The target is the type 1 fimbriae regulatory protein FimB, from Cyanobacteriota.

Target sequence: MNLDAQEPKVEQKGSVLPFPGVRPRLAKAGTSPNKGHEATGRTREYLTPAEIDQLLTAAKRTARNGHRNHMIVLMGYRHGLRVSEIADLRWADVDFQQGTILIRRLKGSHDSTHYLEGDELRGLRRLERENADSPFIFCSSTGAPLASSAISAMIKRTGKGLFRFPIHAHMLRHSCGYYLANKGVDTRTIQAWLGHANIRHTAHYTAMSPTQFKGLWS

Starting binder: MLSKKLRKAIKRLKRSLFLNQAYPKMLIKAIESGDGKKARRTARELEEQLKKFPRRLKRVIRLVEEA

Backbone model:
Amino acid sequence: MNLDAQEPKVEQKGSVLPFPGVRPRLAKAGTSPNKGHEATGRTREYLTPAEIDQLLTAAKRTARNGHRNHMIVLMGYRHGLRVSEIADLRWADVDFQQGTILIRRLKGSHDSTHYLEGDELRGLRRLERENADSPFIFCSSTGAPLASSAISAMIKRTGKGLFRFPIHAHMLRHSCGYYLANKGVDTRTIQAWLGHANIRHTAHYTAMSPTQFKGLWS
Amino acid sequence: MLSKKLRKAIKRLKRSLFLNQAYPKMLIKAIESGDGKKARRTARELEEQLKKFPRRLKRVIRLVEEA
Repeated sequence: MNLDAQEPKVEQKGSVLPFPGVRPRLAKAGTSPNKGHEATGRTREYLTPAEIDQLLTAAKRTARNGHRNHMIVLMGYRHGLRVSEIADLRWADVDFQQGTILIRRLKGSHDSTHYLEGDELRGLRRLERENADSPFIFCSSTGAPLASSAISAMIKRTGKGLFRFPIHAHMLRHSCGYYLANKGVDTRTIQAWLGHANIRHTAHYTAMSPTQFKGLWS
Repeated sequence: MLSKKLRKAIKRLKRSLFLNQAYPKMLIKAIESGDGKKARRTARELEEQLKKFPRRLKRVIRLVEEA
């Protein structure tokens, strides 16, 4: 039983064919200089789809809260969420009938409604059954929302030993932006999806994508 | 001795207590950040959670008295 059949026509299946991953040099050049004195220059800006899959699998295997941690990574990645936005997700903002979620962004960013995929809907139903009586999608055993620092720490711990570089929570949002850019999604659509008030952040992802030149010289 | 119904009712009461404590902290944070929209939503949600507490407590009392 799966939720693939619930796809609305508006969803478009989200099926732009995968492109080769963005090379680490470009990600490093596009990210590390923005922080000025980043000491190592070894910090990755984003994860490839394959690296996201590894992180999702690792999160699911945590001894406690594996499903919750898996859903945090999945939704953070697909919807380009900051940790505070993940912590703030509420059941009241989910429409299971329409398969949508209202994404409320940080001050200065734009809210938007996103479609949920079938695996997300199934995973959210499971969390709802396990999570009795909390208004928050991602909560502790007390029903209180997870602290942003706890989400950040979970992501960092989940990635420990998986990769030769440290994982940071902000990589989920960046990975979303790069994925959409590599799929050829136009800049305005990416801006709307991520809630950017400043188009510079969106242009960063699209300026780095080689997709627009693929086949030009064929 | 502790019935399944009473155990569940106590669990719901405990969650209500924790949420009532968490919401004022979230409200202060939203006000300090200057996010008026979030502050108003948080305040309304706090009101909703506070309305649940008397009902949750009353259910526990009733189940204890029936035991």

All structures and outcomes here are computed predictions, and none has been checked by experiment.

## Variant 1

With F18→A + E45→L, computed binding drops sharply. In the starting binder, F18 on the first helix rests against target T142, and E45 on the second forms a salt bridge with target R90. Alanine offers less surface and leucine no charge, but the model cannot place this variant reliably, so either loss could be responsible.

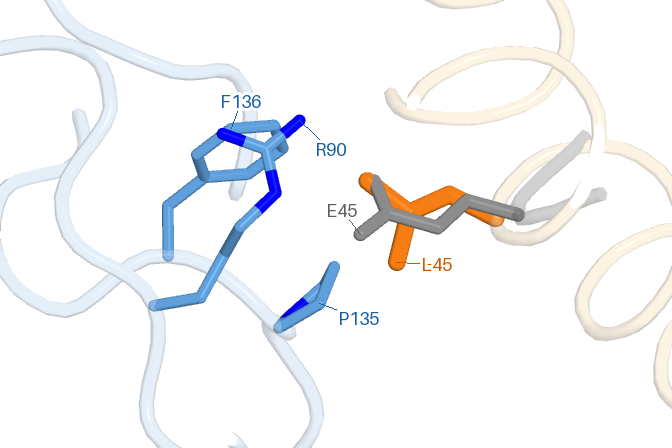
E45→L overlaid on the earlier pose near target R90, P135 and F136, with the old side chain gray, the new one orange and target residues blue. These views use one predicted model apiece and draw its polar contacts as dashes; the text counts only contacts that most of the models share.

## Variant 2

L19→R + R41→L ranks far lower. Binder L19 lies against target P135 and G143, a small nonpolar surface that may suit a charged side chain poorly. Binder R41 pairs with target D93 while lying along R90 and R104, and leucine cannot make that salt bridge. No dependable pose emerges.

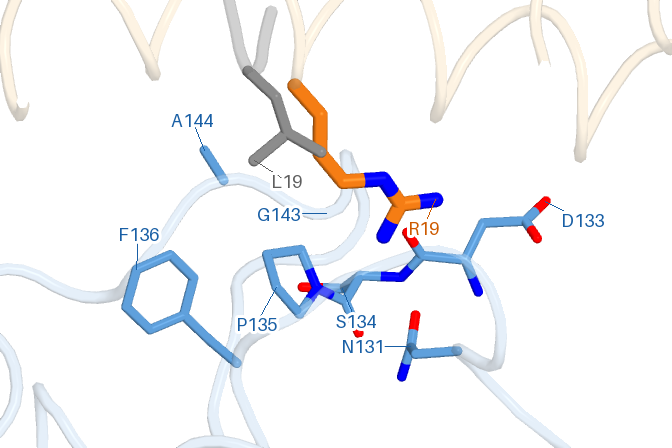
L19→R beside target residues including P135 and G143.

## Variant 3

The calculation strongly disfavors L19→Q + D35→E. Binder D35, in the loop between the helices, only grazes target K107, and glutamate keeps its charge. Suspicion therefore falls on a polar group facing target P135, although the variant's placement is too uncertain to confirm this.

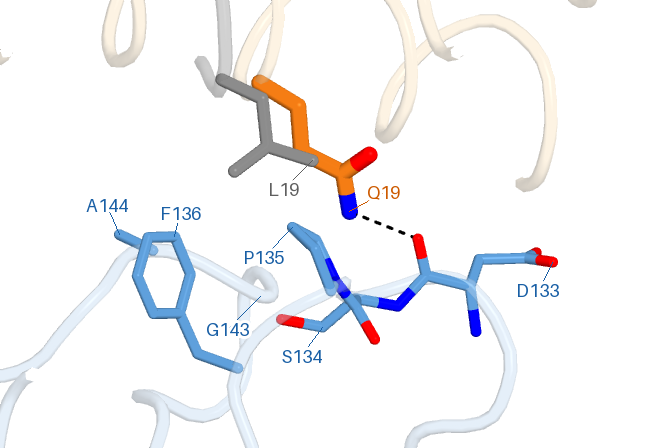
L19→Q near target S134, P135 and G143.

## Variant 4

A22→F + M26→W is less likely to bind, by the model. On the first helix, W26 keeps methionine's contacts with target F136 and P145 and adds A144, while F22 finds no stable partner. Binder R15 and F18 gain contacts, but L19 loses target P135. The bulky rings may be shifting the helix off its seat, so added contact need not mean a better fit.

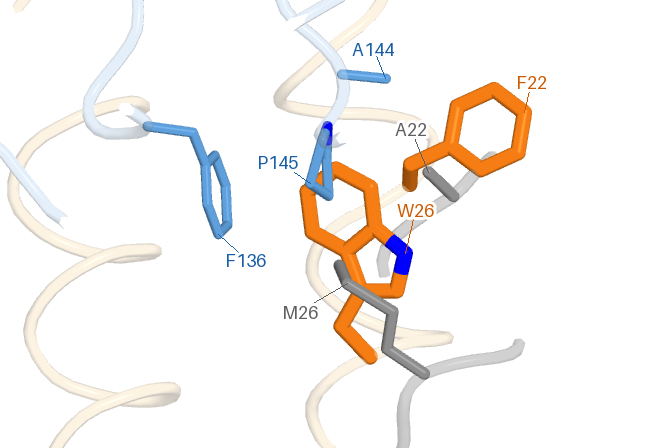
A22→F and M26→W with target F136, A144 and P145.

## Variant 5

F18→V + R41→E leaves the ranking about level and is not kept. Binder V18 touches target A144 in place of T142. E41 gives up the salt bridge to target D93 but forms one with R104, whose positive charge previously sat close to the binder's own. This mixed patch can apparently offer a partner to either charge.

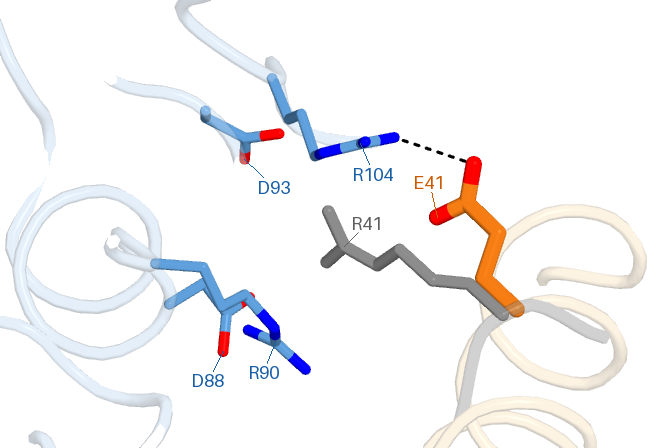
R41→E among target D88, R90, D93 and R104.

## Variant 6

Computed binding is essentially unchanged by D35→I + E45→K, and the starting binder remains the working design. The pose differs, however. Binder I35 has no lasting contact, and K45 leaves target R90 to hydrogen-bond with the backbone of T142 and lie against G143. A similar rank can conceal a different arrangement.

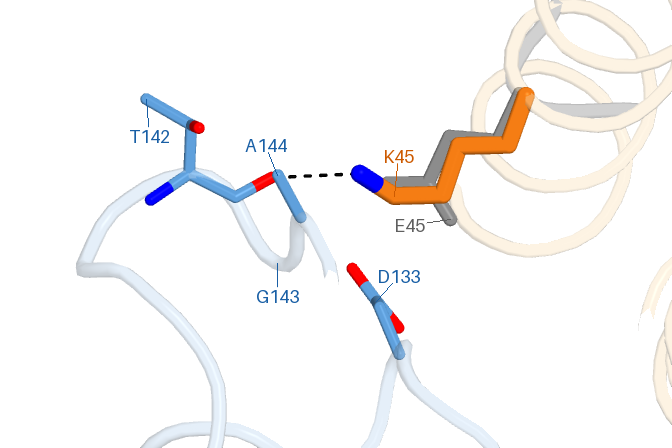
E45→K near target T142 and G143, with the old binder overlaid on the new pose.

## Variant 7

R41→K + Q49→A is strongly disfavored by the calculation, which finds no convincing pose. Lysine keeps the charge but lacks the flat guanidinium group that binder R41 can lay against target R90 and R104. Alanine trims a second-helix side chain that just reaches target P135. Either could contribute.

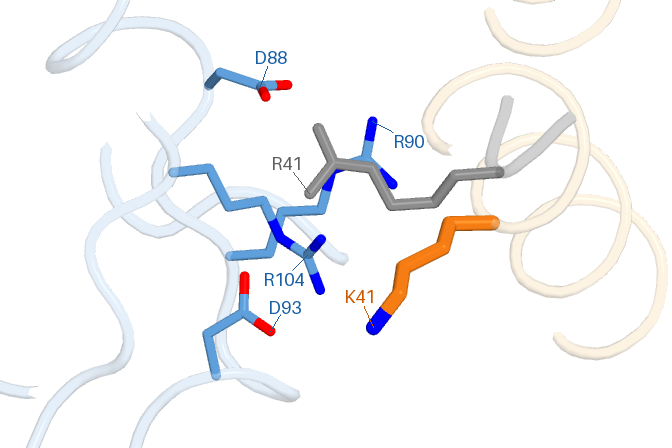
R41→K facing target R90, D93 and R104.

## Variant 8

For R12→H + R41→L, the model makes binding much less likely. Binder R12, on the first helix, forms a salt bridge with target D133, which a shorter, mostly neutral histidine is unlikely to sustain. Leucine again removes the charge facing target D93, and the binder cannot be positioned with confidence.

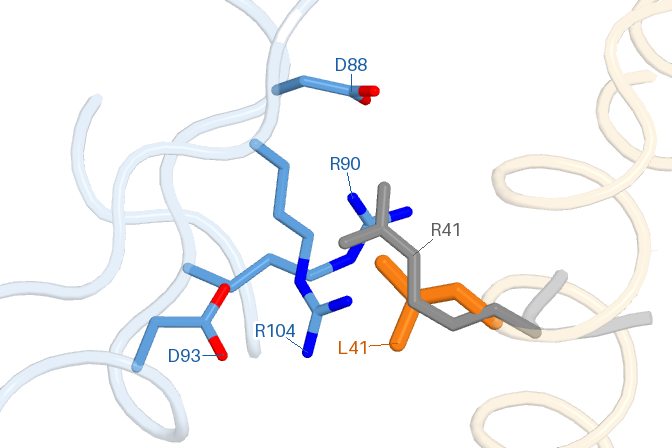
R41→L alongside target D88, R90, D93 and R104.

## Variant 9

R12→M + K38→Y ranks lower. Both mutations remove a positive charge near a target aspartate: binder R12 pairs with D133, and K38, on the second helix, brushes D88. Weaker electrostatic attraction is a plausible cause, though the new pose is too uncertain to inspect.

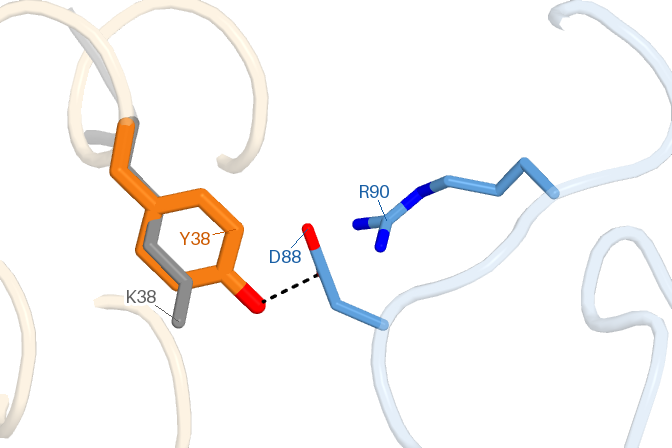
K38→Y near target D88 and R90.

## Variant 10

Computed binding falls steeply with R15→H + E45→Q. Binder R15 reaches from the first helix to hydrogen-bond with the backbone of target N131, A132 and S141, a span histidine probably cannot cover. Glutamine neutralizes the binder's partner for target R90. No reliable complex is predicted.

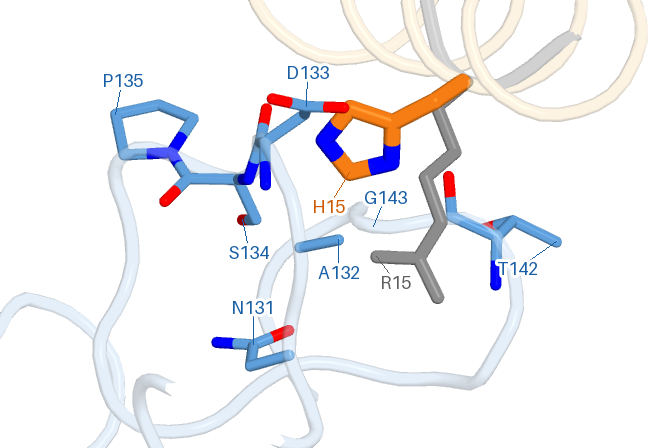
R15→H overlaid on the earlier pose, near target N131, A132 and T142.

## Variant 11

K38→L + R41→K lands far lower in the ranking, without a trustworthy pose. The binder loses its charge near target D88 and again has lysine facing D93. Both variants carrying K41 fare badly, which hints that positive charge alone is insufficient there, though each includes another mutation.

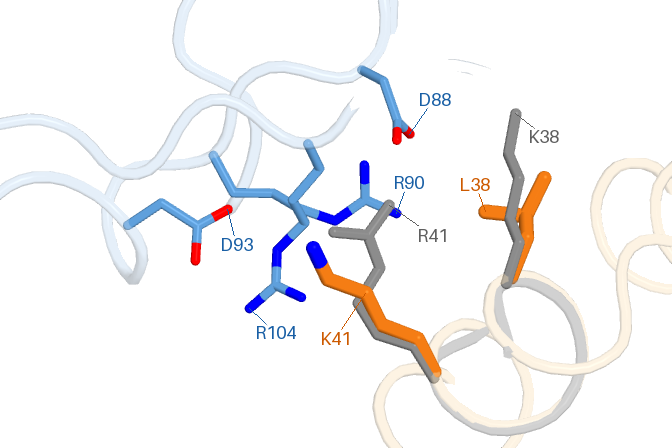
K38→L and R41→K overlaid on the earlier pose, with target D88, R90, D93 and R104.

## Variant 12

The calculation disfavors R12→D + R15→V. Binder D12 now shares the charge of target D133 and hardly meets it. V15 touches target G143, but its side chain cannot donate arginine's hydrogen bonds to the loop backbone. The pose shifts, consistent with these arginines helping to position the first helix.

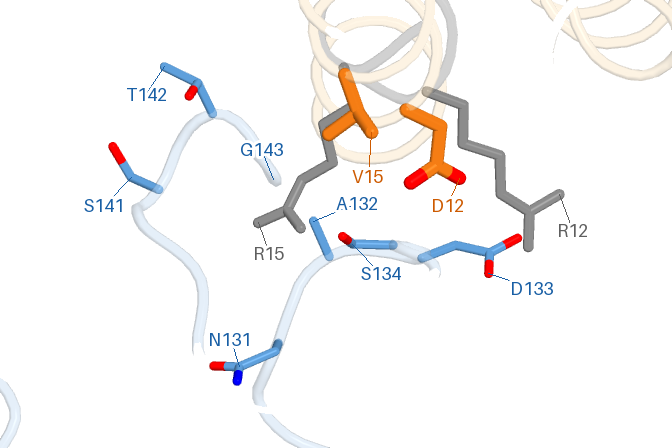
R12→D and R15→V near target N131, A132, D133, S141 and G143.

## Variant 13

F18→L + Q49→K makes binding far less likely, by the model, and leaves the pose unresolved. The binder loses a ring beside target T142 and gains a charge near P135. These modest contacts do not explain so large a fall.

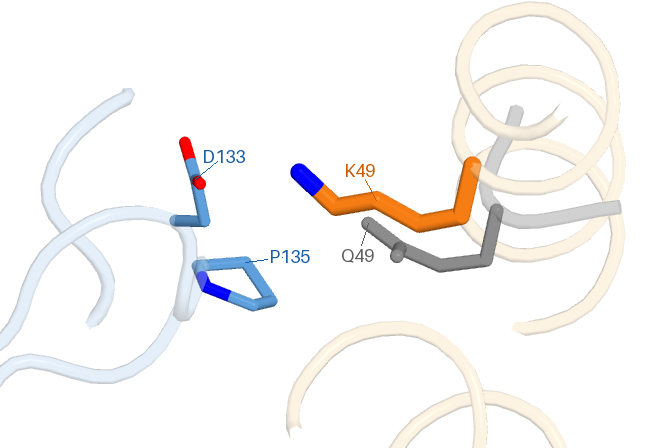
Q49→K beside target D133 and P135.

## Variant 14

With L19→I + K37→R, computed binding goes up, and this becomes the working design. Binder I19 keeps target P135 and G143 and adds S134, while A22 settles against P145. On the second helix, R37 does not steadily hold the salt bridge that lysine made with target D111. The contacts point toward a better fit for branched, nonpolar isoleucine, but neither mutation is tested alone.

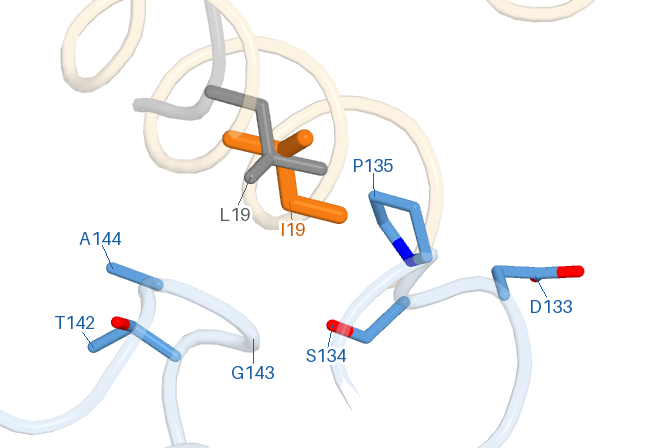
L19→I with target S134, P135 and G143, the old binder overlaid on the new pose.

## Variant 15

F18→N + K38→R ranks higher than the working design and replaces it. Binder N18 still rests on target T142, so that contact does not require a ring, and R15 adds a contact with target G143. Binder K38 had come to form a salt bridge with target D88, whereas R38 only skims D88 and L106. The contacts give no clear reason for the gain.

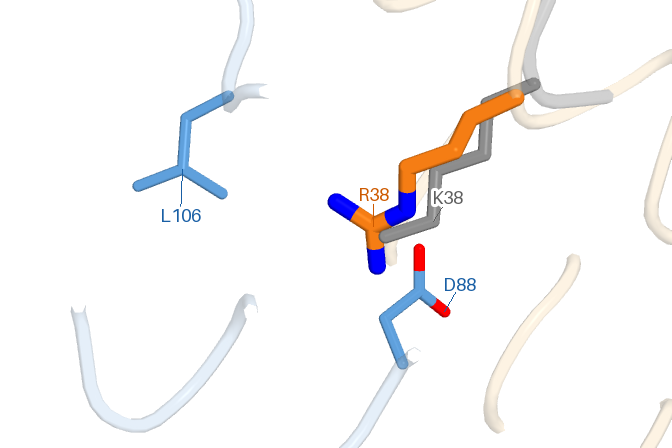
K38→R near target D88 and L106.

## Variant 16

The calculation favors N18→Y + L46→H, and both mutations are carried forward. Binder Y18 stays against target T142, while R15 loses its contact with G143. Position 46, on the second helix, has no consistent target contact before or after. Tyrosine's broad, polar-tipped side chain may suit threonine, but an indirect effect of H46 is also possible.

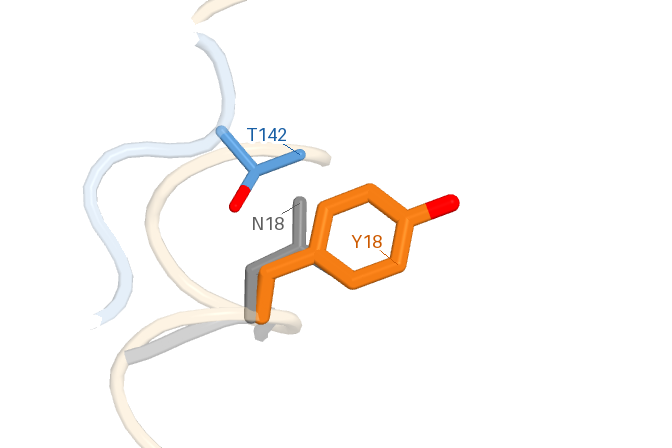
N18→Y beside target T142.

## Variant 17

R38→Q + R56→N sends computed binding down. In the working design, binder R38 now forms a salt bridge with target D88 and a hydrogen bond to the R105 backbone, while R56, later in the second helix, pairs with target D133. Q38 manages only a hydrogen bond to D88, and N56 loses steady contact. The lost charge pairs probably account for the decline.

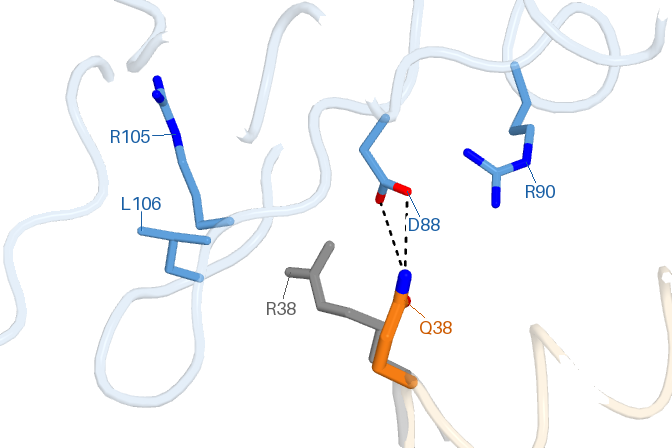
R38→Q among target D88, R90, R105 and L106.

## What the target asks of a binder

The best design is variant 16, which ranks far higher than the start and has a confidently predicted interface. It carries F18→Y + L19→I + K37→R + K38→R + L46→H.

Final binder: MLSKKLRKAIKRLKRSLYINQAYPKMLIKAIESGDGRRARRTAREHEEQLKKFPRRLKRVIRLVEEA

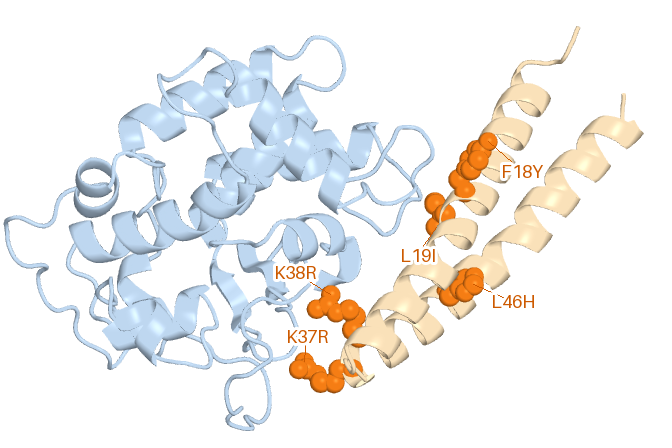
The final complex, with the target pale blue, the binder pale orange and side chains that differ from the start as orange spheres.

The predictions favor a first helix that combines long polar side chains with compact nonpolar ones. Binder R12 pairs with target D133, and R15 hydrogen-bonds to the backbone of A132 and S141. Binder I19 covers target S134, P135 and G143, A22 meets P145, and Y23 and M26 lie on F136. Position 18, against target T142, accepts quite different side chains, with tyrosine in the top-ranked design.

On the second helix, the predictions favor charge pairing: binder R37 with target D111, R38 with D88, R41 with D93, E45 with R90 and R56 with D133. Binder Q49 rests on target P135, and the connecting loop holds target K107 through G34 and D35.

The calculations argue against replacing binder R12 or R15, putting a polar or charged residue at 19, enlarging 22 and 26 together, using leucine or lysine at 41, or neutralizing 45 or the pair 38 and 56. Variants that reverse the charge at 41 or 45 hold their rank without improving it. Because every variant pairs mutations, these preferences for individual positions remain inferences.